# Side-chain swaps at an antibody interface with HypA

The target is HypA, a nickel metallochaperone for hydrogenase maturation, and the binder is an antibody Fv.

Target sequence: MDRDEPDMNTALMVDGNAVAGQLEQIFGRDMTMTIARCAGCARDAQLGALMAFIRGPGVVLRCPACQNAIARIVETPSAIYLEARGAAYLRMAPQG

Starting design: VH: QVQLVQSGAEVKKPGASVKVSCKAFGYTFTYFDIHWVRQAPGQGLEWVGWINPYSGETNYAQKFQGRVTMTRDTSISTAYMELSRLRSDDTAVYYCARDDENANALDIWGQGTMVTVSS VL: DIQMTQSPSSVSASVGDRVTIACRASESSLGLLNWYQQRPGKAPQLLIYANDILESGVPSRFSGSGSGTDFTLTINSLQPEDFATYYCQQEHNYRWTFGGGTKLEIK

A model of the two together, with the target as the first chain:
Amino acid sequence: MDRDEPDMNTALMVDGNAVAGQLEQIFGRDMTMTIARCAGCARDAQLGALMAFIRGPGVVLRCPACQNAIARIVETPSAIYLEARGAAYLRMAPQG
Amino acid sequence: QVQLVQSGAEVKKPGASVKVSCKAFGYTFTYFDIHWVRQAPGQGLEWVGWINPYSGETNYAQKFQGRVTMTRDTSISTAYMELSRLRSDDTAVYYCARDDENANALDIWGQGTMVTVSS
Amino acid sequence: DIQMTQSPSSVSASVGDRVTIACRASESSLGLLNWYQQRPGKAPQLLIYANDILESGVPSRFSGSGSGTDFTLTINSLQPEDFATYYCQQEHNYRWTFGGGTKLEIK
Repeated sequence: MDRDEPDMNTALMVDGNAVAGQLEQIFGRDMTMTIARCAGCARDAQLGALMAFIRGPGVVLRCPACQNAIARIVETPSAIYLEARGAAYLRMAPQG
Repeated sequence: QVQLVQSGAEVKKPGASVKVSCKAFGYTFTYFDIHWVRQAPGQGLEWVGWINPYSGETNYAQKFQGRVTMTRDTSISTAYMELSRLRSDDTAVYYCARDDENANALDIWGQGTMVTVSS
Repeated sequence: DIQMTQSPSSVSASVGDRVTIACRASESSLGLLNWYQQRPGKAPQLLIYANDILESGVPSRFSGSGSGTDFTLTINSLQPEDFATYYCQQEHNYRWTFGGGTKLEIK
């Protein structure tokens, strides 16, 4: 059920676990426990704990401390784009 | 209903300043950047800059550095653009627009404010 | 900053025609491309974002395509309400640039 109209606070109150499927599609693994370091404030947070803003095919993941946009995911008919300019790095366990 | 409502038309002399307001309705003002875009008569769109209403952070087009100041008042959900040392070529319609950061695009536009700079 | 060049600067077409409008970035594109429609006397409206996603309420006769430095807006079967000026736009390093516009006029 896709709703394109934001309910003012409800659409903007979800956490990054809401996009776990998209992240797994991109990375091939569960990414919700991956640590992102915010480029804006240098604080670490799990991707699953970020503030997720969802509208249409787009998602912005924001730092819960400073609300800097850490990552943006957009699915288009031709490609999936991940922009992570707001992350100093992602830290994830080695596979295998 | 989501909308941006701008202040009325302004007539200014060269060398003066103008401050245009943009009031947001129907959404959480601090969650979306506000951009300013101008359009001189018969011309195309020209990006002026943006403000993040949460932090107050701004980014201005190089052309406007030193002449433009963008501010906001979160208590009344209003963004402002002030342009100083006006010249006749600053005559334009000035739009505010909401940045849907999910789309990285301007999804809601104000009605525009005509600023006329004439001697 | 990236320069955006639109072509043609104007085009005359008839209702029912197919029209394409090109947008070229001066450097390899790092951002996704948006299209805006501006009817005479009105504020611009978002038409297409992220290269090829139609904004809610935009008719399916509009489509976007392209990548890198070359992008196209296509309008299939023009309607009277489509006669307007169209602008492409990109963001790079948090700064935004619009193309010069393409005015679509009734023949």

Numbering is sequential along each chain, with no antibody scheme applied. Binder residues are marked VH or VL.

The site spans several target strands and their adjoining loops. VH faces target Phe53, Arg55, Val60, Arg62, Gln67 and Arg72, while VL faces target Pro57, Thr76 to Ser78, Tyr81 and Arg85. All structures and effects on binding here are computed, not measured.

Each mutant is made from, and compared with, the working design, meaning the best so far.

## 1. VH Tyr31→Lys

VH Tyr31, in CDR-H1, rests against target Phe53 and makes a backbone hydrogen bond with target Arg62. The swap is predicted to weaken binding greatly and is dropped.

No reliable bound structure emerges. A flexible, charged lysine probably cannot replace ring-against-ring packing, and it brings positive charge to a site rich in arginine.

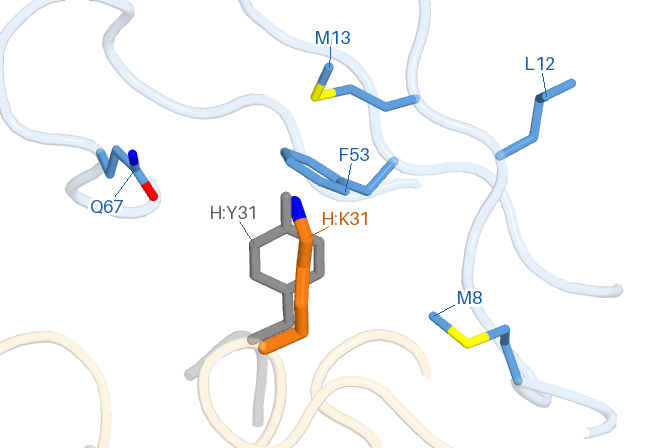
VH Tyr31→Lys, with the old side chain gray, the new one orange, and target Met8, Leu12, Met13, Phe53 and Gln67 blue. Each close-up shows one of several predicted models, with close polar atoms joined by dashes; a bond that most other predictions lack is treated as absent in the text.

## 2. VL Glu55→Trp

VL Glu55, in CDR-L2, has no persistent contact with the target. With tryptophan here, the complex is expected to form less readily, so glutamate stays.

The mutant's placement is uncertain, and contacts do not explain the loss. Removing a negative charge near target Arg55 may matter, as may the added bulk.

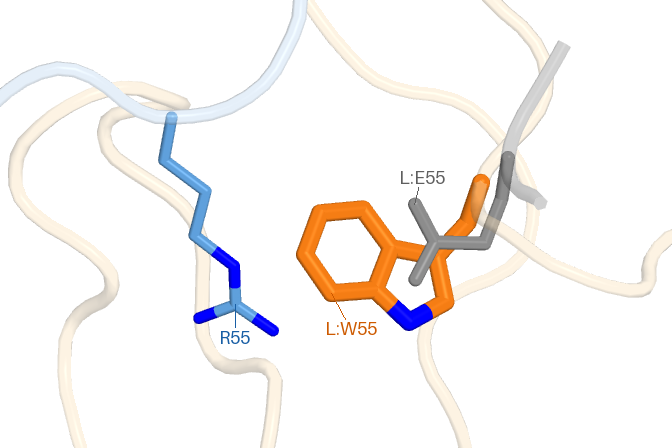
VL Glu55→Trp with target Arg55.

## 3. VH Tyr54→Phe

VH Tyr54, in CDR-H2, lies against target Gln67. Set against the working design, this mutant is indistinguishable in predicted binding and is not kept.

Phenylalanine touches target Cys66 and Gln67, which suggests that the ring can do the packing without a hydroxyl.

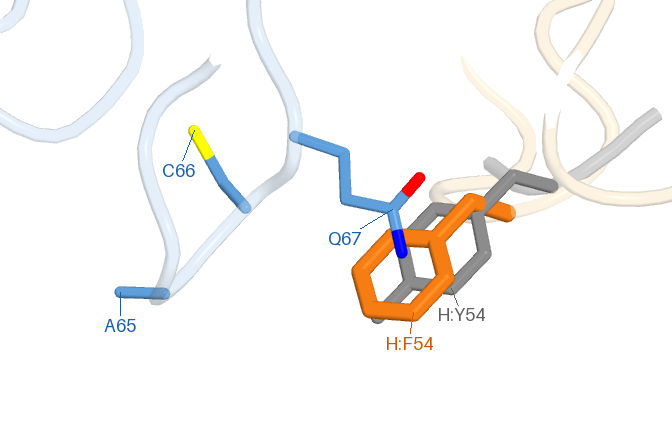
VH Tyr54→Phe with target Ala65, Cys66 and Gln67.

## 4. VL Leu32→Met

VL Leu32, in CDR-L1, leans on target Tyr81. The modelled outlook for binding is neutral, and leucine remains.

Methionine keeps that contact and also reaches target Val74. Either hydrophobic side chain seems adequate, and an added contact need not improve a design.

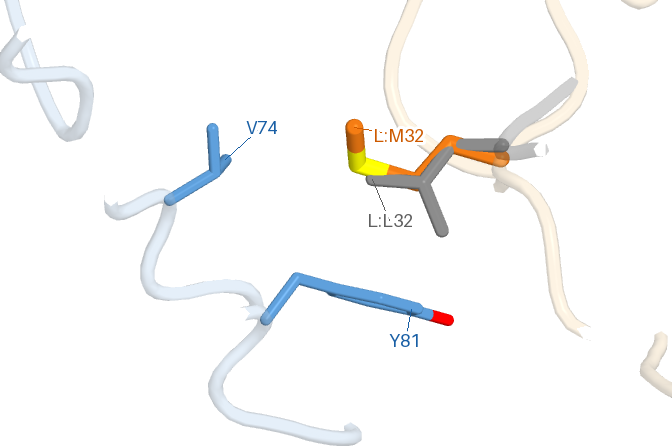
VL Leu32→Met with target Val74 and Tyr81.

## 5. VL Glu91→Gln

VL Glu91, in CDR-L3, forms a salt bridge with target Arg85. The computed effect is strongly unfavorable for binding, and the swap is discarded.

The mutant has no dependable docking arrangement. Glutamine has nearly the shape of glutamate but no charge, so the salt bridge is probably what matters.

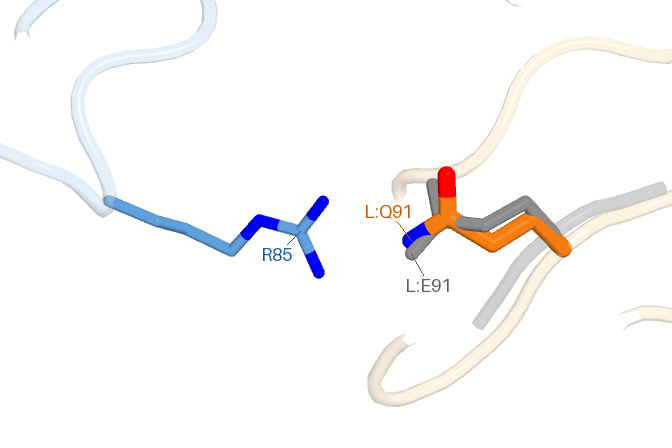
VL Glu91→Gln with target Arg85.

## 6. VH Tyr54→Thr / VL Leu32→Ile / VL Tyr94→Leu

VH Tyr54 touches target Gln67, VL Leu32 touches target Tyr81, and VL Tyr94, in CDR-L3, lies against target Arg85. With all three swapped, predicted binding drops sharply, and none is kept.

The new contacts cannot be assigned with confidence. Losing two aromatic rings may strip away packing, and isoleucine's branching may fit poorly, but no single swap can be blamed.

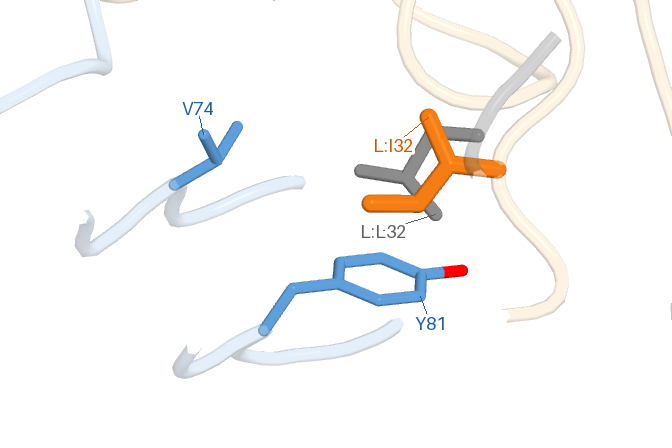
VL Leu32→Ile with target Val74 and Tyr81.

## 7. VH Asn102→Phe

VH Asn102, in CDR-H3, hydrogen-bonds to the backbone of target Phe53 and Gly58 and sits against target Arg55 and Gly58. The swap greatly weakens modelled binding and is rejected.

No trustworthy complex is obtained. This close to the target backbone, there is probably too little room for a phenyl ring.

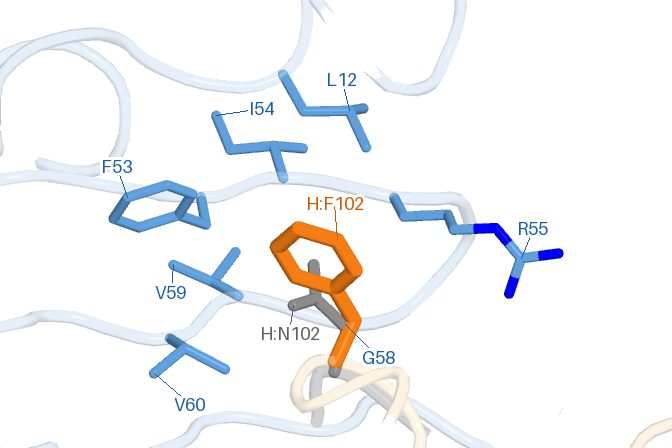
VH Asn102→Phe with target Phe53, Ile54, Arg55, Gly58, Val59 and Val60.

## 8. VL Asn93→Asp

VL Asn93, in CDR-L3, only grazes target Arg85. With aspartate, the complex is predicted to form about as readily, so the working design stands.

Aspartate also just brushes that arginine, apparently too loosely for its charge to help. Elsewhere, VH Arg98 no longer sits near the like charge of target Arg55, and VL Tyr49 loses contact with target Pro57.

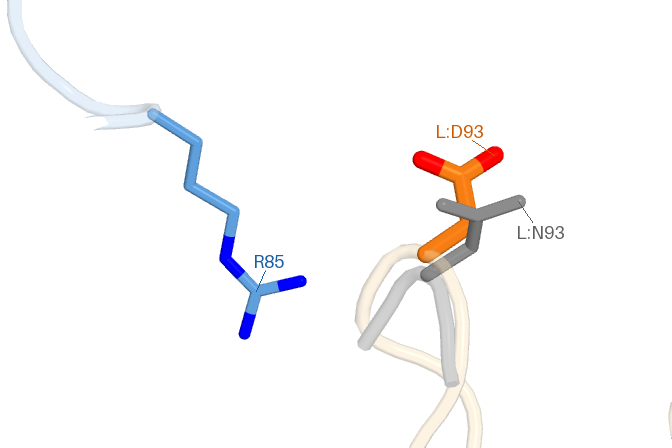
VL Asn93→Asp with target Arg85.

## 9. VL Asp52→Glu

VL Asp52, in CDR-L2, touches target Pro77 and hydrogen-bonds to target Ser78. Compared with the working design, the mutant is superior in predicted binding, and the swap is carried forward.

Glutamate keeps both interactions and adds packing and a hydrogen bond with target Thr76. Its extra methylene probably lets the same acidic group reach further along this edge of the site. VH Arg98 also parts from target Arg55, though that came with no gain in mutant 8.

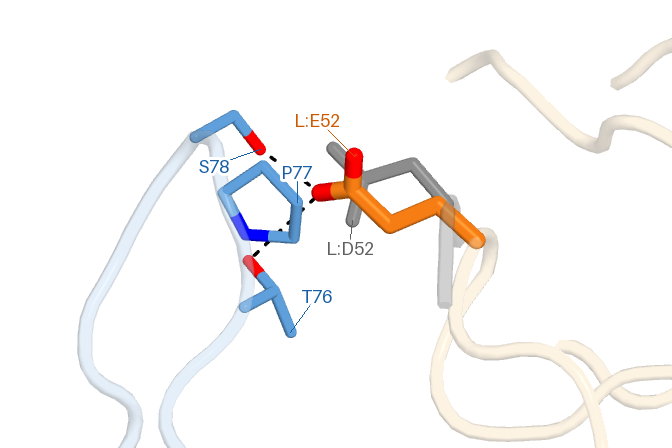
VL Asp52→Glu with target Thr76, Pro77 and Ser78.

## 10. VH Asn104→Tyr

VH Asn104, in CDR-H3, rests on target Arg72. The computed binding outlook is neutral, and the working design is unchanged.

Tyrosine meets the same arginine, while VL Leu32 gains contact with target Val74. The ring seems to fit without adding much.

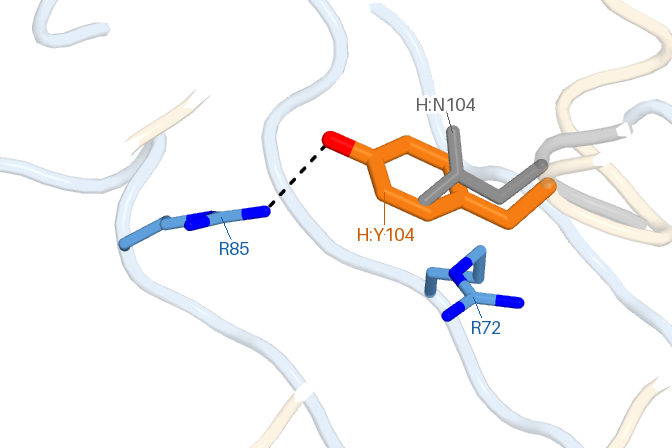
VH Asn104→Tyr with target Arg72 and Arg85.

## 11. VH Asn104→Leu

The same VH asparagine, against target Arg72, now gives way to a nonpolar side chain of similar size. The predicted effect on binding is neutral, and leucine is not adopted.

Leucine also lies against target Arg72, so the amide appears dispensable. Elsewhere, VH Arg98 is again near target Arg55, and VH Tyr31 loses a contact that it makes with target Gln67 in the working design.

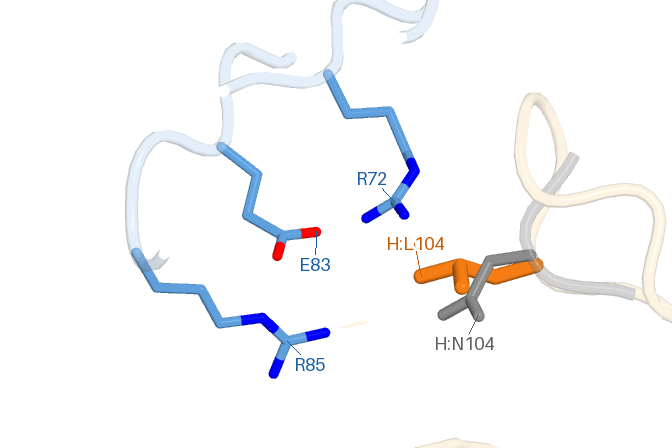
VH Asn104→Leu with target Arg72, Glu83 and Arg85.

## 12. VH Asn102→Ala

This swap trims VH Asn102, the hydrogen-bond partner of the target backbone at Phe53 and Gly58, to a methyl side chain. Modelled binding rises, and this mutant becomes the working design.

Alanine gives up those bonds and nestles against target Val59 and Val60. Together with mutant 7, this suggests a tight, partly hydrophobic space where a small group fits best. Hydrogen bonds can bring little net benefit when a polar group must shed water to make them.

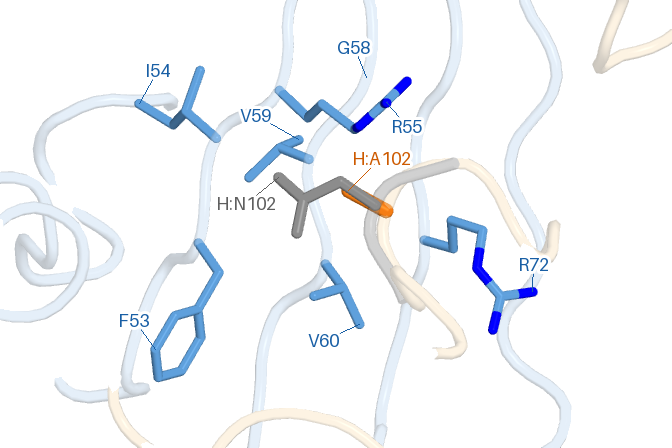
VH Asn102→Ala with target Phe53, Arg55, Gly58, Val59 and Val60.

## 13. VH Asn104→Gly

Here the VH side chain that meets target Arg72 is removed altogether. The swap leaves predicted binding essentially unchanged and is not retained.

Glycine scarcely reaches that arginine, while VH Ala102 picks up contact with target Arg55. The asparagine's packing seems to contribute little.

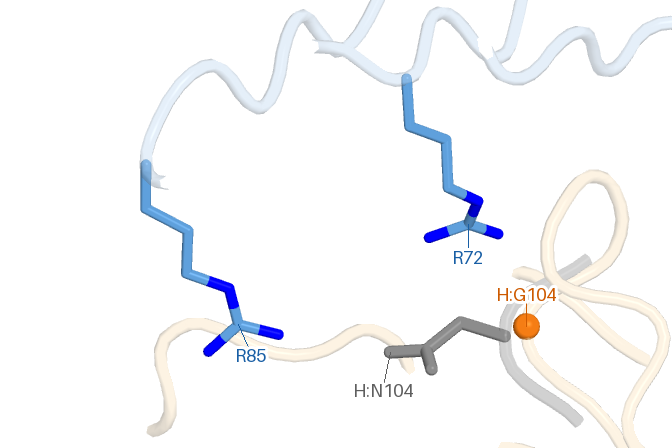
VH Asn104→Gly with target Arg72 and Arg85.

## 14. VH Thr28→His

VH Thr28, in CDR-H1, makes no lasting target contact. With histidine, the complex is expected to form about as readily, and threonine stays.

Histidine finds no steady partner either, so the position probably lies outside the functional interface.

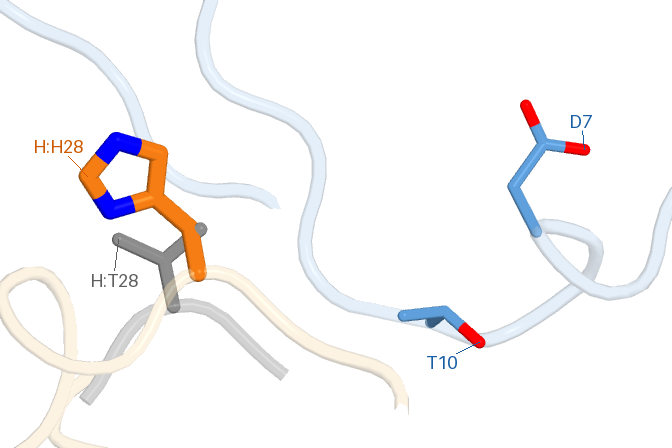
VH Thr28→His with target Asp7 and Thr10.

## 15. VH Tyr31→Trp

In the working design, VH Tyr31 touches target Met13, Phe53 and Gln67 and has its backbone hydrogen bond with target Arg62. The mutant's computed binding is indistinguishable from that design's, so tyrosine remains.

Tryptophan preserves all of these except the contact with target Gln67. Read alongside mutant 1, this suggests that an aromatic face matters more than the particular ring.

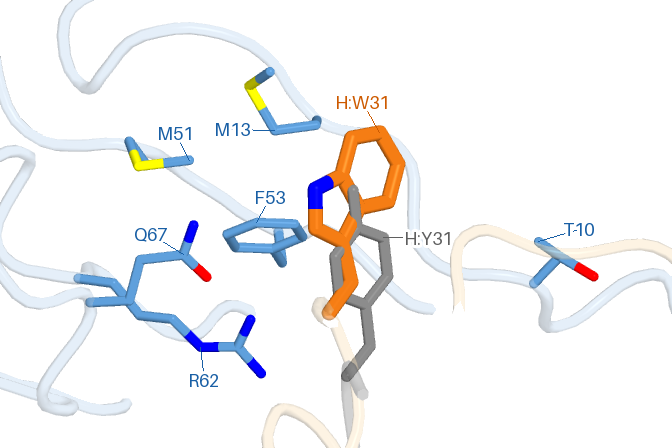
VH Tyr31→Trp with target Met13, Met51, Phe53, Arg62 and Gln67.

## 16. VH Asn52→Lys / VH Asn104→Tyr / VL Leu30→Ser

VH Asn52, in CDR-H2, and VL Leu30, in CDR-L1, have no stable target partners, while VH Asn104 rests on target Arg72. The predicted effect is favorable for binding, and all three swaps are carried forward.

VH Tyr104 lies against target Arg72 and hydrogen-bonds to target Arg85. VL Ser30 skims target Tyr81, and VH Lys52 makes no steady contact. Elsewhere, VH Ala102 gains packing with target Ile54 and Arg55, and VL Asn51 regains a hydrogen bond to target Tyr81 that it had at the start.

The tyrosine's new bond may help, but that swap alone is neutral in mutant 10, before VH Ala102 is present. The gain can therefore be assigned only to the combination.

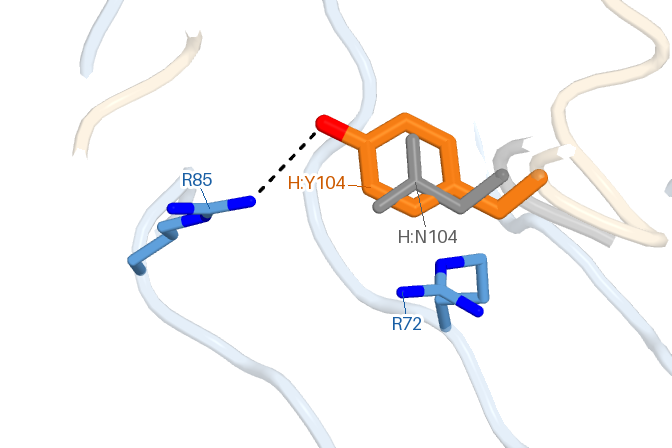
VH Asn104→Tyr with target Arg72 and Arg85.

## The best design

Mutant 16 ranks highest, with predicted binding far better than the start's and a confidently modelled interface. It carries VH Asn52→Lys / VH Asn102→Ala / VH Asn104→Tyr / VL Leu30→Ser / VL Asp52→Glu.

Final design: VH: QVQLVQSGAEVKKPGASVKVSCKAFGYTFTYFDIHWVRQAPGQGLEWVGWIKPYSGETNYAQKFQGRVTMTRDTSISTAYMELSRLRSDDTAVYYCARDDEAAYALDIWGQGTMVTVSS VL: DIQMTQSPSSVSASVGDRVTIACRASESSSGLLNWYQQRPGKAPQLLIYANEILESGVPSRFSGSGSGTDFTLTINSLQPEDFATYYCQQEHNYRWTFGGGTKLEIK

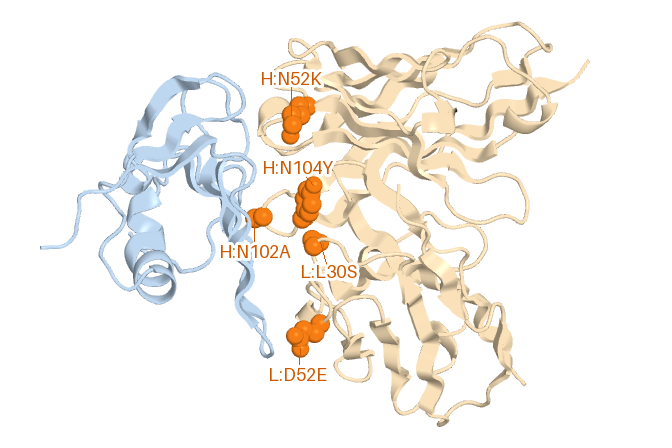
The whole final complex, with the target pale blue, the binder pale orange, and side chains that differ from the start as orange spheres.

## What this target wants from a binder

The predictions favor acidic side chains placed to pair with the target's arginines. VL Glu91 opposite target Arg85 is the clearest case. In the final model, VH Glu101 also pairs with target Arg62, and VH Asp100, VH Asp107 and VL Glu55 with target Arg55, although the VH acids are untested by swaps.

They also favor an aromatic ring at VH 31 against target Phe53, a small alanine at VH 102 beside target Val59, and the reach of glutamate at VL 52 toward target Thr76 and Ser78. VH 104 accepts very different side chains, while VH 54 tolerates phenylalanine and VL 32 methionine.

The changes to avoid are lysine at VH 31, a bulky ring at VH 102, loss of the charge at VL 91, tryptophan at VL 55, and the combined swaps of mutant 6, which remove the rings at VH 54 and VL 94.